The target is a KTSC domain-containing protein from an unclassified Mucilaginibacter, and the binder is an antibody Fv, one heavy-chain and one light-chain variable domain. Structures and outcomes alike are computed predictions of how the interface looks, not laboratory measurements.

Target sequence: MPSTVIAHIGYDAETKKLTIVYVSGHTYVYHSVPETVYKDLKASRVKGRYLRFFVKDKYLFEKIASPVPIDTSPAT

Starting design, heavy chain then light chain: VH: QVQLVQSGAEVKKPGSSVKVSCEASGVTFNTSDISWVRQAPGQGLEWMGGIDTSNGKANYAQKFQGRVTITADGLTSTVYMELSRLRSEDTAVYFCARGLKASRGSPYVIAIWGQGTMVTVSA VL: DIQMTQSPSSLSASVGDRVTITCRASQSIDTSLNWYQQKPGKAPSLLIFSASRLQSGVPSRFSGSGSGTDFTLTISSLQPEDFATYYCQQNYDDPYTFGQGTKVEIK

The predicted pose of the binder on its target:
Amino acid sequence: MPSTVIAHIGYDAETKKLTIVYVSGHTYVYHSVPETVYKDLKASRVKGRYLRFFVKDKYLFEKIASPVPIDTSPAT
Amino acid sequence: QVQLVQSGAEVKKPGSSVKVSCEASGVTFNTSDISWVRQAPGQGLEWMGGIDTSNGKANYAQKFQGRVTITADGLTSTVYMELSRLRSEDTAVYFCARGLKASRGSPYVIAIWGQGTMVTVSA
Amino acid sequence: DIQMTQSPSSLSASVGDRVTITCRASQSIDTSLNWYQQKPGKAPSLLIFSASRLQSGVPSRFSGSGSGTDFTLTISSLQPEDFATYYCQQNYDDPYTFGQGTKVEIK
């Protein structure tokens, strides 16, 4: 199971894009997110739950390429 | 806050080809879903095809199969649509558009549109 | 290909009217149905996705409903800025076809 621990929360108020970086390296950019939602997420003591309840499945998003992690798997 | 910028209007003769560009800015390009949609004057919207920029795989509506080619250049963050053997009926505004996800594993929803490129085909 | 049929093709309405536009798919598309608004000379803009989910920034007077083959876009109280052409689109299976459009004009 990939990690659901949030490593970084970014927000661009001009574009209304909310960036969520997980410890696993997965990065999601949510579009058209009101700044109030970002501020409430940032202030939340249970950020993963807040994200799941108030952001996930409410805003269209894209998954962007993660920084390349060290891959211990055999090459394809 | 500019997201998709398309190349300028073109006037073409029947039988020729046109290649329209769509440059993505302010977003990561290499995980994008880009569609091409056209609209003839006074008519509705018509989906032509799309491309997954992560692997370069394109898919086309059967009506355009064999005449349209959609490609991506990750170095310039640009998607191209080339339509060959032009006819007067191909006169239209051509839009590129970016798909976003509603949930993990869901189909892409076209959400962000370029400004459109007018292509006029006349003798 | 999945054919999308909108009704009506055009309508005239007054500010404050309730407007209903329907979209029928030629086969079940579950809830994979999106609605777009287009004003003259502009690119379309997304109103509703997944049949009923309102895009952020779109006024709450817009709503969508339906699943399977029959879908509805409703404008509860028409405003001057709502005079435009509306398109449904299915994203269930390629080609991702649009309805033919519904032009909403001022009475």

Residues are numbered sequentially along each chain as shown, so antibody numbering schemes don't apply.

In the starting model, the binder sits against target strand residues F61 to I64 and the loop leading into them, D57 to L60. Heavy-chain CDR-H3 covers the middle: L100 packs against target H31, L60 and F61, K101 pairs backbone to backbone with F61 and packs on it, V109 rests on L60, and R98 forms a salt bridge with E62. CDR-H1 works the far end, where T28 and T31 pack on I64, T31 also hydrogen-bonds to the backbone of K63, and the backbone of G26 bonds to K17. On the light chain, F49 packs on L60, R53 reaches the backbone of D57, and S56 bonds to the backbone of S32 while packing on S32 and Y59.

The first variant combines heavy-chain S103T/V109I/I112K with light-chain S56E. V109 packs on target L60 and S56 holds S32 and Y59, while S103 and I112 make only marginal contact, with D57 and F61 and with H31 respectively. For this variant, the interface with the target is predicted to bind worse. The model finds no placement reliable enough to read new contacts from, so no edit can be singled out. One plausible contributor is the larger, charged glutamate replacing a small serine that fits closely. The starting design remains the working design.

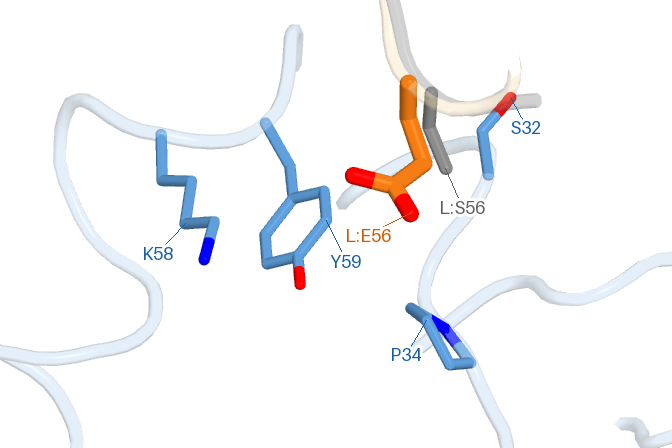
Light-chain S56E near target S32, P34, K58 and Y59, with the old side chain in gray, the new one in orange and the target's residues in blue. Only one of the repeated predictions is pictured each time, with dashes for its possible hydrogen bonds; the description keeps to bonds found in a majority of the models.

Next come heavy-chain T31S/K101Y/R104P with light-chain R53N. T31 bonds to the backbone of K63 and packs on I64, K101 pairs with and packs on F61, R104 only grazes F61, and R53 bonds to and packs on D57. Entry: T31S/K101Y/R104P/R53N, binder against the target, a predicted improvement on the working design. The pose shifts. Y101 keeps its pairing with F61 and now packs on K63 too; P104 packs on Y28 and F61, and its backbone bonds to K63; S31 keeps its bond and adds A65; N53 keeps only the bond to D57. Light-chain S56 loses its packing. The added aromatic and nonpolar surface over F61 probably helps, though the four edits came together. All four carry forward.

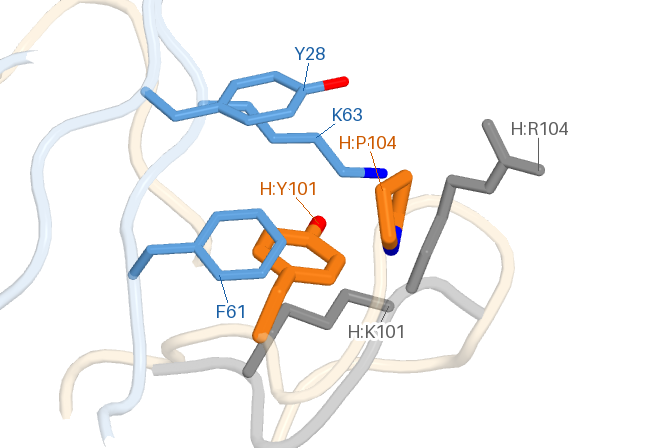
Heavy-chain K101Y and R104P near target Y28, F61 and K63.

The following variant changes heavy-chain L100V/Y101L/S103I and light-chain F49K. In the working design L100 packs on H31, L60, F61 and E62, Y101 pairs with F61 and packs on F61 and K63, S103 skims F61, and F49 packs on L60. Variant L100V/Y101L/S103I/F49K on the binder; predicted affinity decreased sharply relative to the working design. No trustworthy placement emerges, so the contacts can't apportion blame. Trimming two central side chains while setting a charged lysine against greasy L60 is a reasonable suspect. None of these edits is kept.

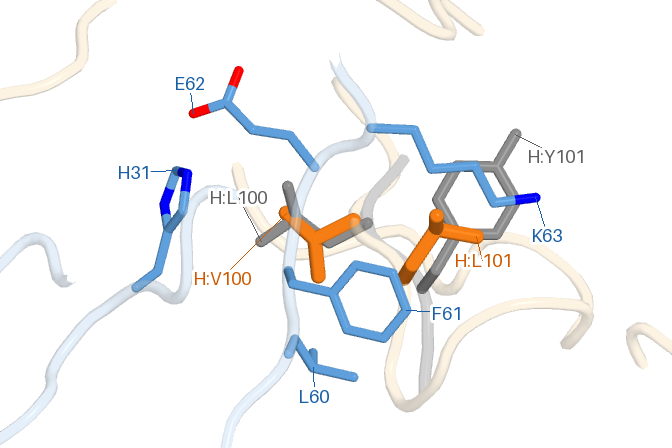
Heavy-chain Y101L and L100V, with the variant laid onto the earlier design's pose, near target H31, L60, F61, E62 and K63.

Heavy-chain G105S is a single edit in CDR-H3, at a residue with no steady contact to the target. Computationally, the binder carrying G105S binds comparably to the working design. S105 makes no steady contact either, which fits a small polar change away from the interface. The working design keeps G105.

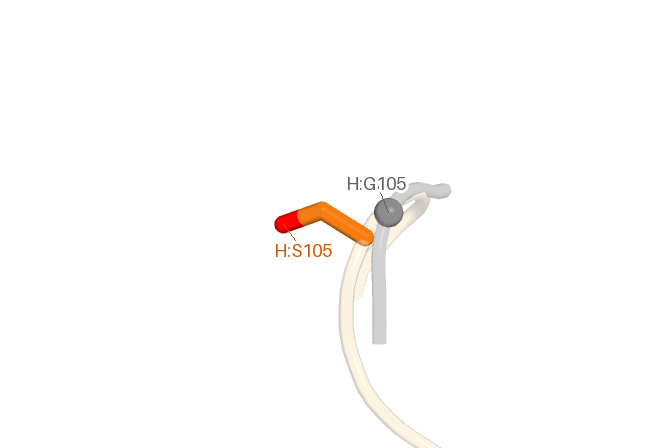
Heavy-chain G105S, with no target residue close enough to be drawn.

Light-chain F49Y is also tested alone. F49 is a framework residue that packs on target L60, and tyrosine adds a hydroxyl to much the same ring. Annotation: F49Y, probably a worse binder, by prediction. Y49 still packs on L60, so the contacts themselves don't explain the drop; the extra polar group beside a hydrophobic leucine may be the cost. F49 stays.

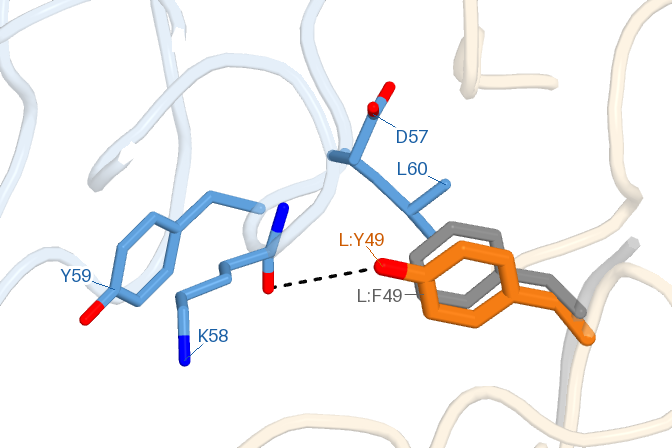
Light-chain F49Y near target D57, K58, Y59 and L60.

Heavy-chain Y101L now stands by itself. Y101 pairs its backbone with F61 and packs its ring on F61 and K63. For the Y101L variant, the interface with the target is predicted to bind worse. L101 keeps the backbone pairing and the packing on F61 but loses K63. Around it, S31 gives up its bond to K63 and its packing on I64, and L100 loses E62, while light-chain S56 regains packing on S32. Leucine is nonpolar but has no aromatic ring, which probably matters beside F61 and K63. Y101 is retained.

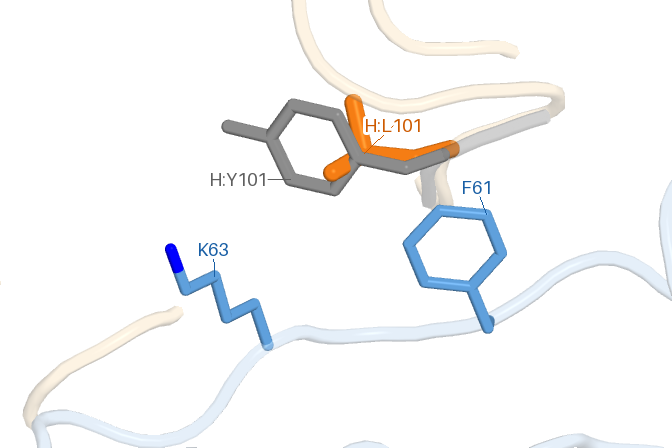
Heavy-chain Y101L near target F61 and K63.

Four heavy-chain edits follow: S31G/L100F/A102L/V109I. S31 bonds to K63 and packs on I64 and A65, L100 packs on H31, L60, F61 and E62, A102 lightly touches D57, L60 and F61, and V109 packs on L60. Entry: S31G/L100F/A102L/V109I, binder against the target, a predicted regression from the working design. F100 keeps all of L100's neighbors and L102 packs on D57 and L60, but G31 has no steady contact and I109 only brushes L60. The pose shifts, T28 loses its contacts with E62, and P104 loses its backbone bond to K63. Glycine has no side chain to replace what serine did, which may be part of the loss. The working design is unchanged.

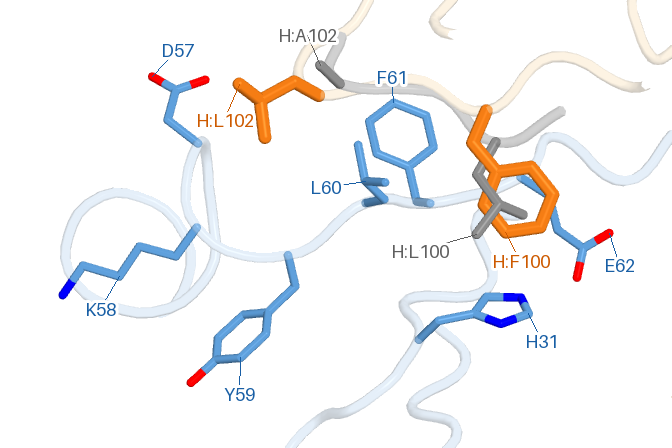
Heavy-chain L100F and A102L near target H31, D57, K58, Y59, L60, F61 and E62.

Heavy-chain L100Q is paired with light-chain N53K. L100 is the central hydrophobic contact, against H31, L60, F61 and E62, and N53 bonds to the backbone of D57. Variant L100Q/N53K on the binder; predicted affinity decreased greatly relative to the working design. The model gives no dependable contacts for either new residue. A polar glutamine facing L60 and F61 is a likely problem, but lysine at 53 can't be cleared. Both edits are dropped.

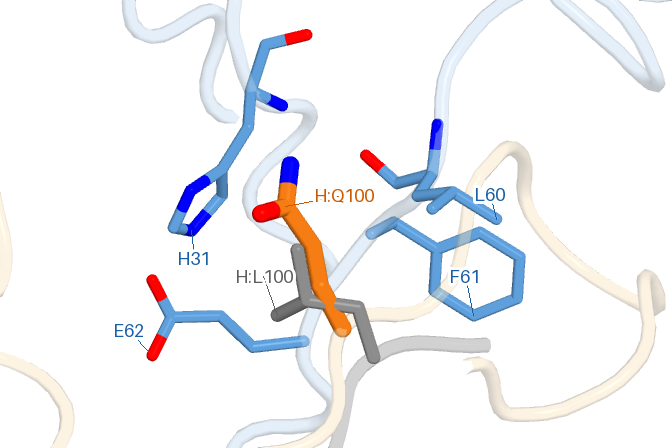
Heavy-chain L100Q, with the variant laid onto the earlier design's pose, near target H31, L60, F61 and E62.

Heavy-chain R98K/L100F comes next. R98 holds a salt bridge with E62, and L100 fills the same central spot as before. Computationally, the binder carrying R98K/L100F binds unfavorably compared with the working design. K98 preserves the salt bridge, F100 preserves the packing, and G26 gains a backbone bond to K17. However, T28 loses E62 and P104 loses its backbone bond to K63. The bulkier phenylalanine may disturb its surroundings even while touching the same residues, though the two edits aren't separated. R98 and L100 remain.

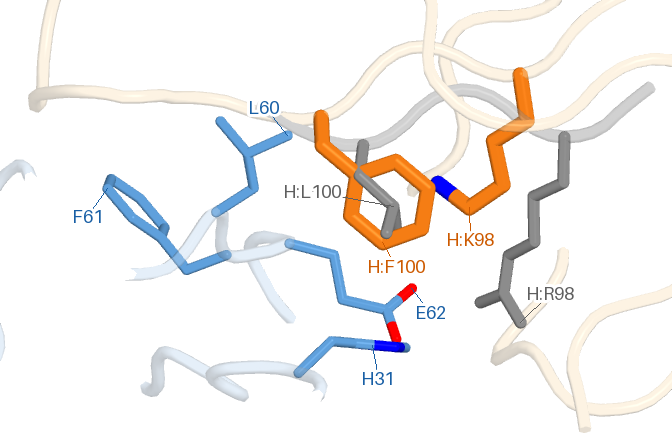
Heavy-chain L100F and R98K near target H31, L60, F61 and E62.

Heavy-chain S103F/A111V alters two CDR-H3 residues that make only slight contact, S103 with F61 and A111 with L60. Annotation: S103F/A111V, probably a much worse binder, by prediction. F103 merely skims D57 and F61, V111 still only grazes L60, and P104 loses its backbone bond to K63. A large hydrophobic ring with little to pack against is a plausible liability. Neither edit is adopted.

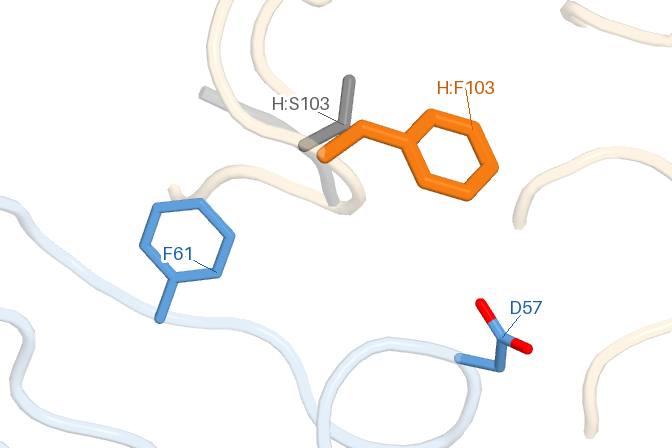
Heavy-chain S103F near target D57 and F61.

Heavy-chain R98I/A111Y removes the arginine that pairs with E62 and enlarges the alanine that grazes L60. For the R98I/A111Y variant, the interface with the target is predicted to bind better. I98 makes no steady contact, so the salt bridge is gone, but Y111 packs on L60. In CDR-H1, the backbones of G26 and T28 now bond to K17 and E62, and V27 packs on E62, while T28's packing on E62 and S31's bond to K63 disappear. The new aromatic packing probably helps; whether losing the arginine helps or is merely tolerated can't be told. Both edits join the working design.

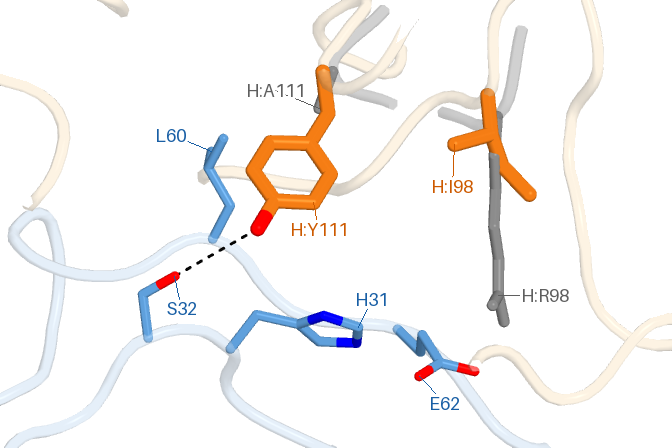
Heavy-chain A111Y and R98I near target H31, S32, L60 and E62.

Heavy-chain S103H returns to a position where serine only skims F61. Entry: S103H, binder against the target, no predicted change from the working design. H103 hydrogen-bonds to D57 and packs on it. The polar ring suits an acidic neighbor, yet the new contact brings no predicted gain, and the contacts don't say why. S103 stays.

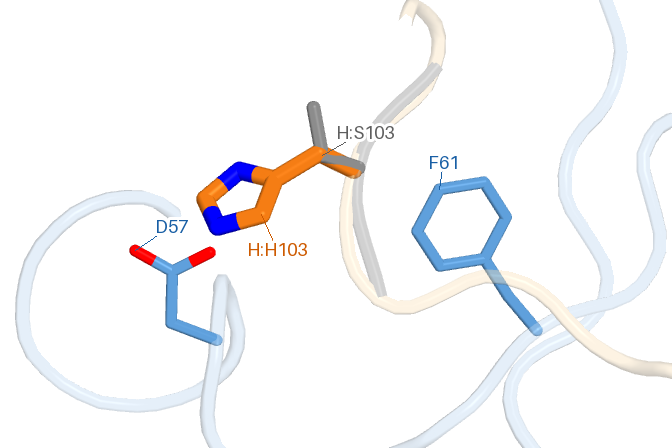
Heavy-chain S103H near target D57 and F61.

Heavy-chain T28Y/S103W places a large aromatic in each of two loops. T28 bonds through its backbone to E62 and packs on I64; S103 still only skims F61. Variant T28Y/S103W on the binder; predicted affinity decreased relative to the working design. Y28 of the heavy chain reproduces the threonine's contacts, W103 barely meets D57 and F61, and P104 loses its backbone bond to K63. Tryptophan's bulk, gaining little contact, may be the burden, but the pair isn't resolved. Neither edit is kept.

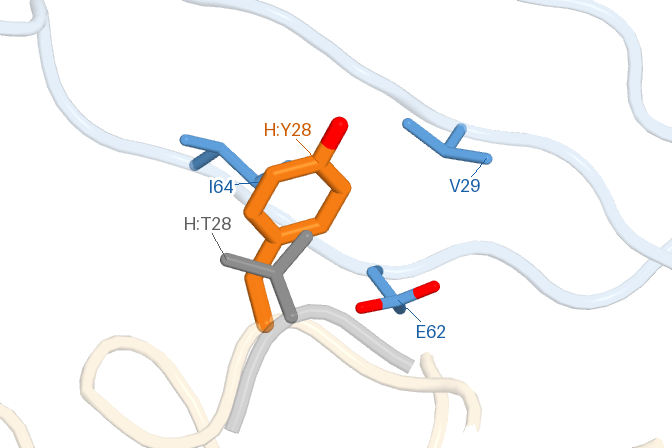
Heavy-chain T28Y near target V29, E62 and I64.

Heavy-chain Y101K puts the starting design's lysine back into the current background. Y101 pairs with F61 and packs on F61 and K63. Computationally, the binder carrying Y101K binds far less favorably than the working design. K101 keeps the pairing and the packing on F61 but loses K63. S31 loses I64 and P104 its bond to K63, although Y111 gains H31 and S56 gains S32. Lysine lacks the aromatic ring and brings a positive charge near another lysine, a likely reason for the drop. Y101 holds.

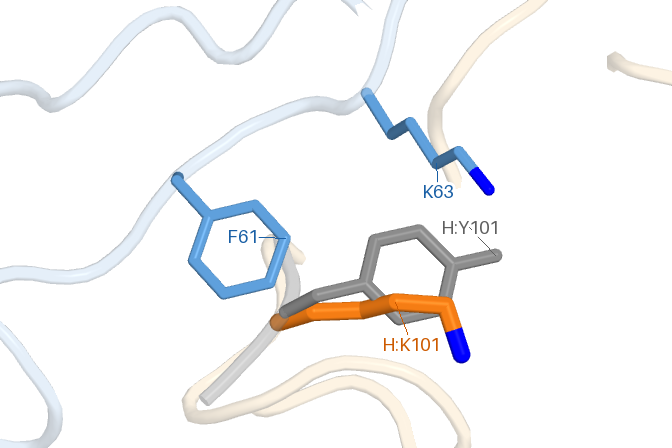
Heavy-chain Y101K near target F61 and K63.

Heavy-chain T53V is a single edit in CDR-H2, where T53 has no steady contact with the target. Annotation: T53V, probably a better binder, by prediction. V53 makes no steady contact either, so the contacts leave the gain unexplained. V53 is carried forward.

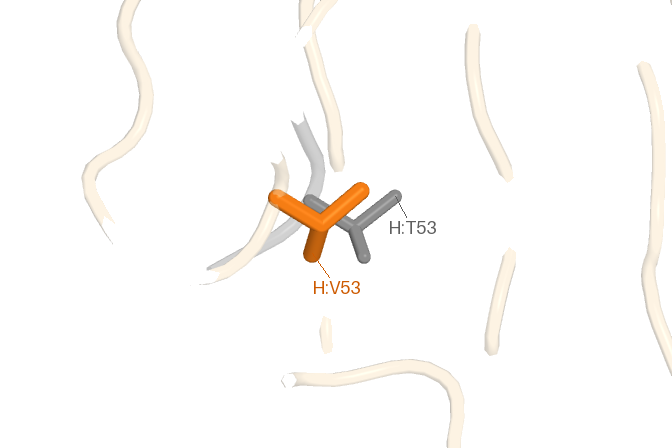
Heavy-chain T53V, with no target residue close enough to be drawn.

Heavy-chain P104I/Y111W modifies two CDR-H3 contacts: P104, which packs on Y28 and F61 and bonds through its backbone to K63, and Y111, which packs on L60. For the P104I/Y111W variant, the interface with the target is predicted to bind worse. I104 keeps the packing but not the backbone bond, and W111 packs on both L60 and H31. The larger aromatic's extra reach doesn't offset the change overall, and the lost bond may contribute. P104 and Y111 stay.

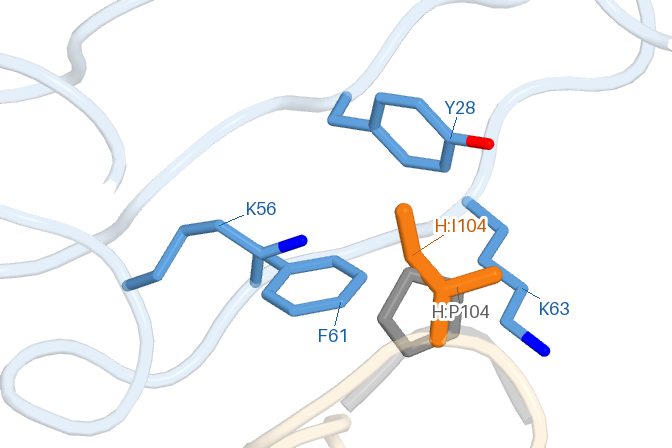
Heavy-chain P104I near target Y28, K56, F61 and K63.

Heavy-chain T28K/V109Y with light-chain F49K/N53H touches both chains. T28 bonds to E62 and packs on I64, V109 packs on L60, F49 packs on K58 and L60, and N53 bonds to the backbone of D57. Entry: T28K/V109Y/F49K/N53H, binder against the target, a large predicted regression from the working design. No reliable placement results, so the damage can't be assigned. Lysine at light-chain 49 would set a charge against L60 and near K58, which is one likely fault. The working design stands.

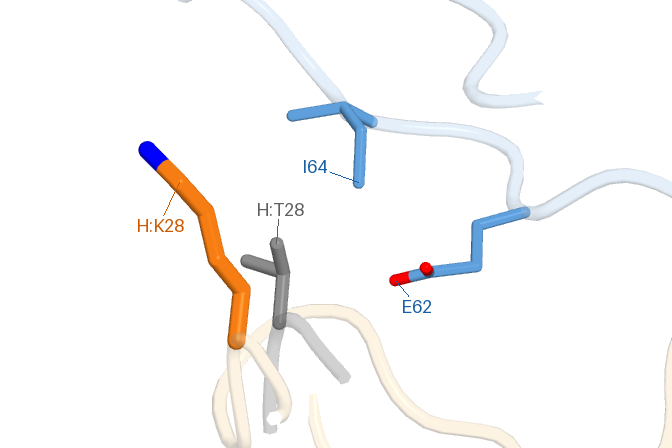
Heavy-chain T28K, with the variant laid onto the earlier design's pose, near target E62 and I64.

The overall best is therefore the T53V variant, carrying heavy-chain T31S, T53V, R98I, K101Y, R104P and A111Y with light-chain R53N. It is predicted to be far better than the starting design, and its interface is modelled with moderate confidence.

Final design, heavy chain then light chain: VH: QVQLVQSGAEVKKPGSSVKVSCEASGVTFNSSDISWVRQAPGQGLEWMGGIDVSNGKANYAQKFQGRVTITADGLTSTVYMELSRLRSEDTAVYFCAIGLYASPGSPYVIYIWGQGTMVTVSA VL: DIQMTQSPSSLSASVGDRVTITCRASQSIDTSLNWYQQKPGKAPSLLIFSASNLQSGVPSRFSGSGSGTDFTLTISSLQPEDFATYYCQQNYDDPYTFGQGTKVEIK

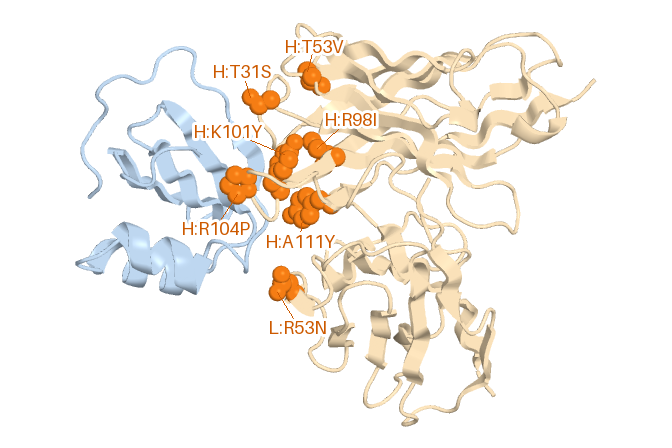
The whole final complex, with the target in pale blue, the binder in pale orange and the side chains that differ from the start as orange spheres.

What the predictions favor is a mostly hydrophobic and aromatic CDR-H3 laid over target L60 and F61. The clearest lesson is at heavy-chain 101: tyrosine, which packs on F61 and K63, beats leucine and lysine when each is tested alone. Light-chain 49 favors phenylalanine against L60; tyrosine alone is worse, and lysine appears only in variants that fare far worse.

Other positions are less certain because edits came together. Heavy-chain 100 seems to want leucine, since valine, glutamine and phenylalanine all sit in losing combinations. Proline at 104 and tyrosine at 111 arrive with gains, and the one variant replacing both loses. V109 is best left as a modest hydrophobic contact on L60. In CDR-H1, small residues at 28 and 31 suit the stretch from E62 to I64. At light-chain 53, asparagine keeps a bond to D57, while lysine and histidine appear only in failing combinations.

The salt bridge to E62 looks dispensable, at least once Y111 is present. Heavy-chain 103 gains nothing from histidine, and its bulky hydrophobic replacements all fall in losing variants. Avoid placing lysine against L60 or beside K63, and avoid large side chains that find little to pack on. Finally, T53V is a reminder that a residue without steady target contact can still shift the prediction, for reasons the contacts don't show.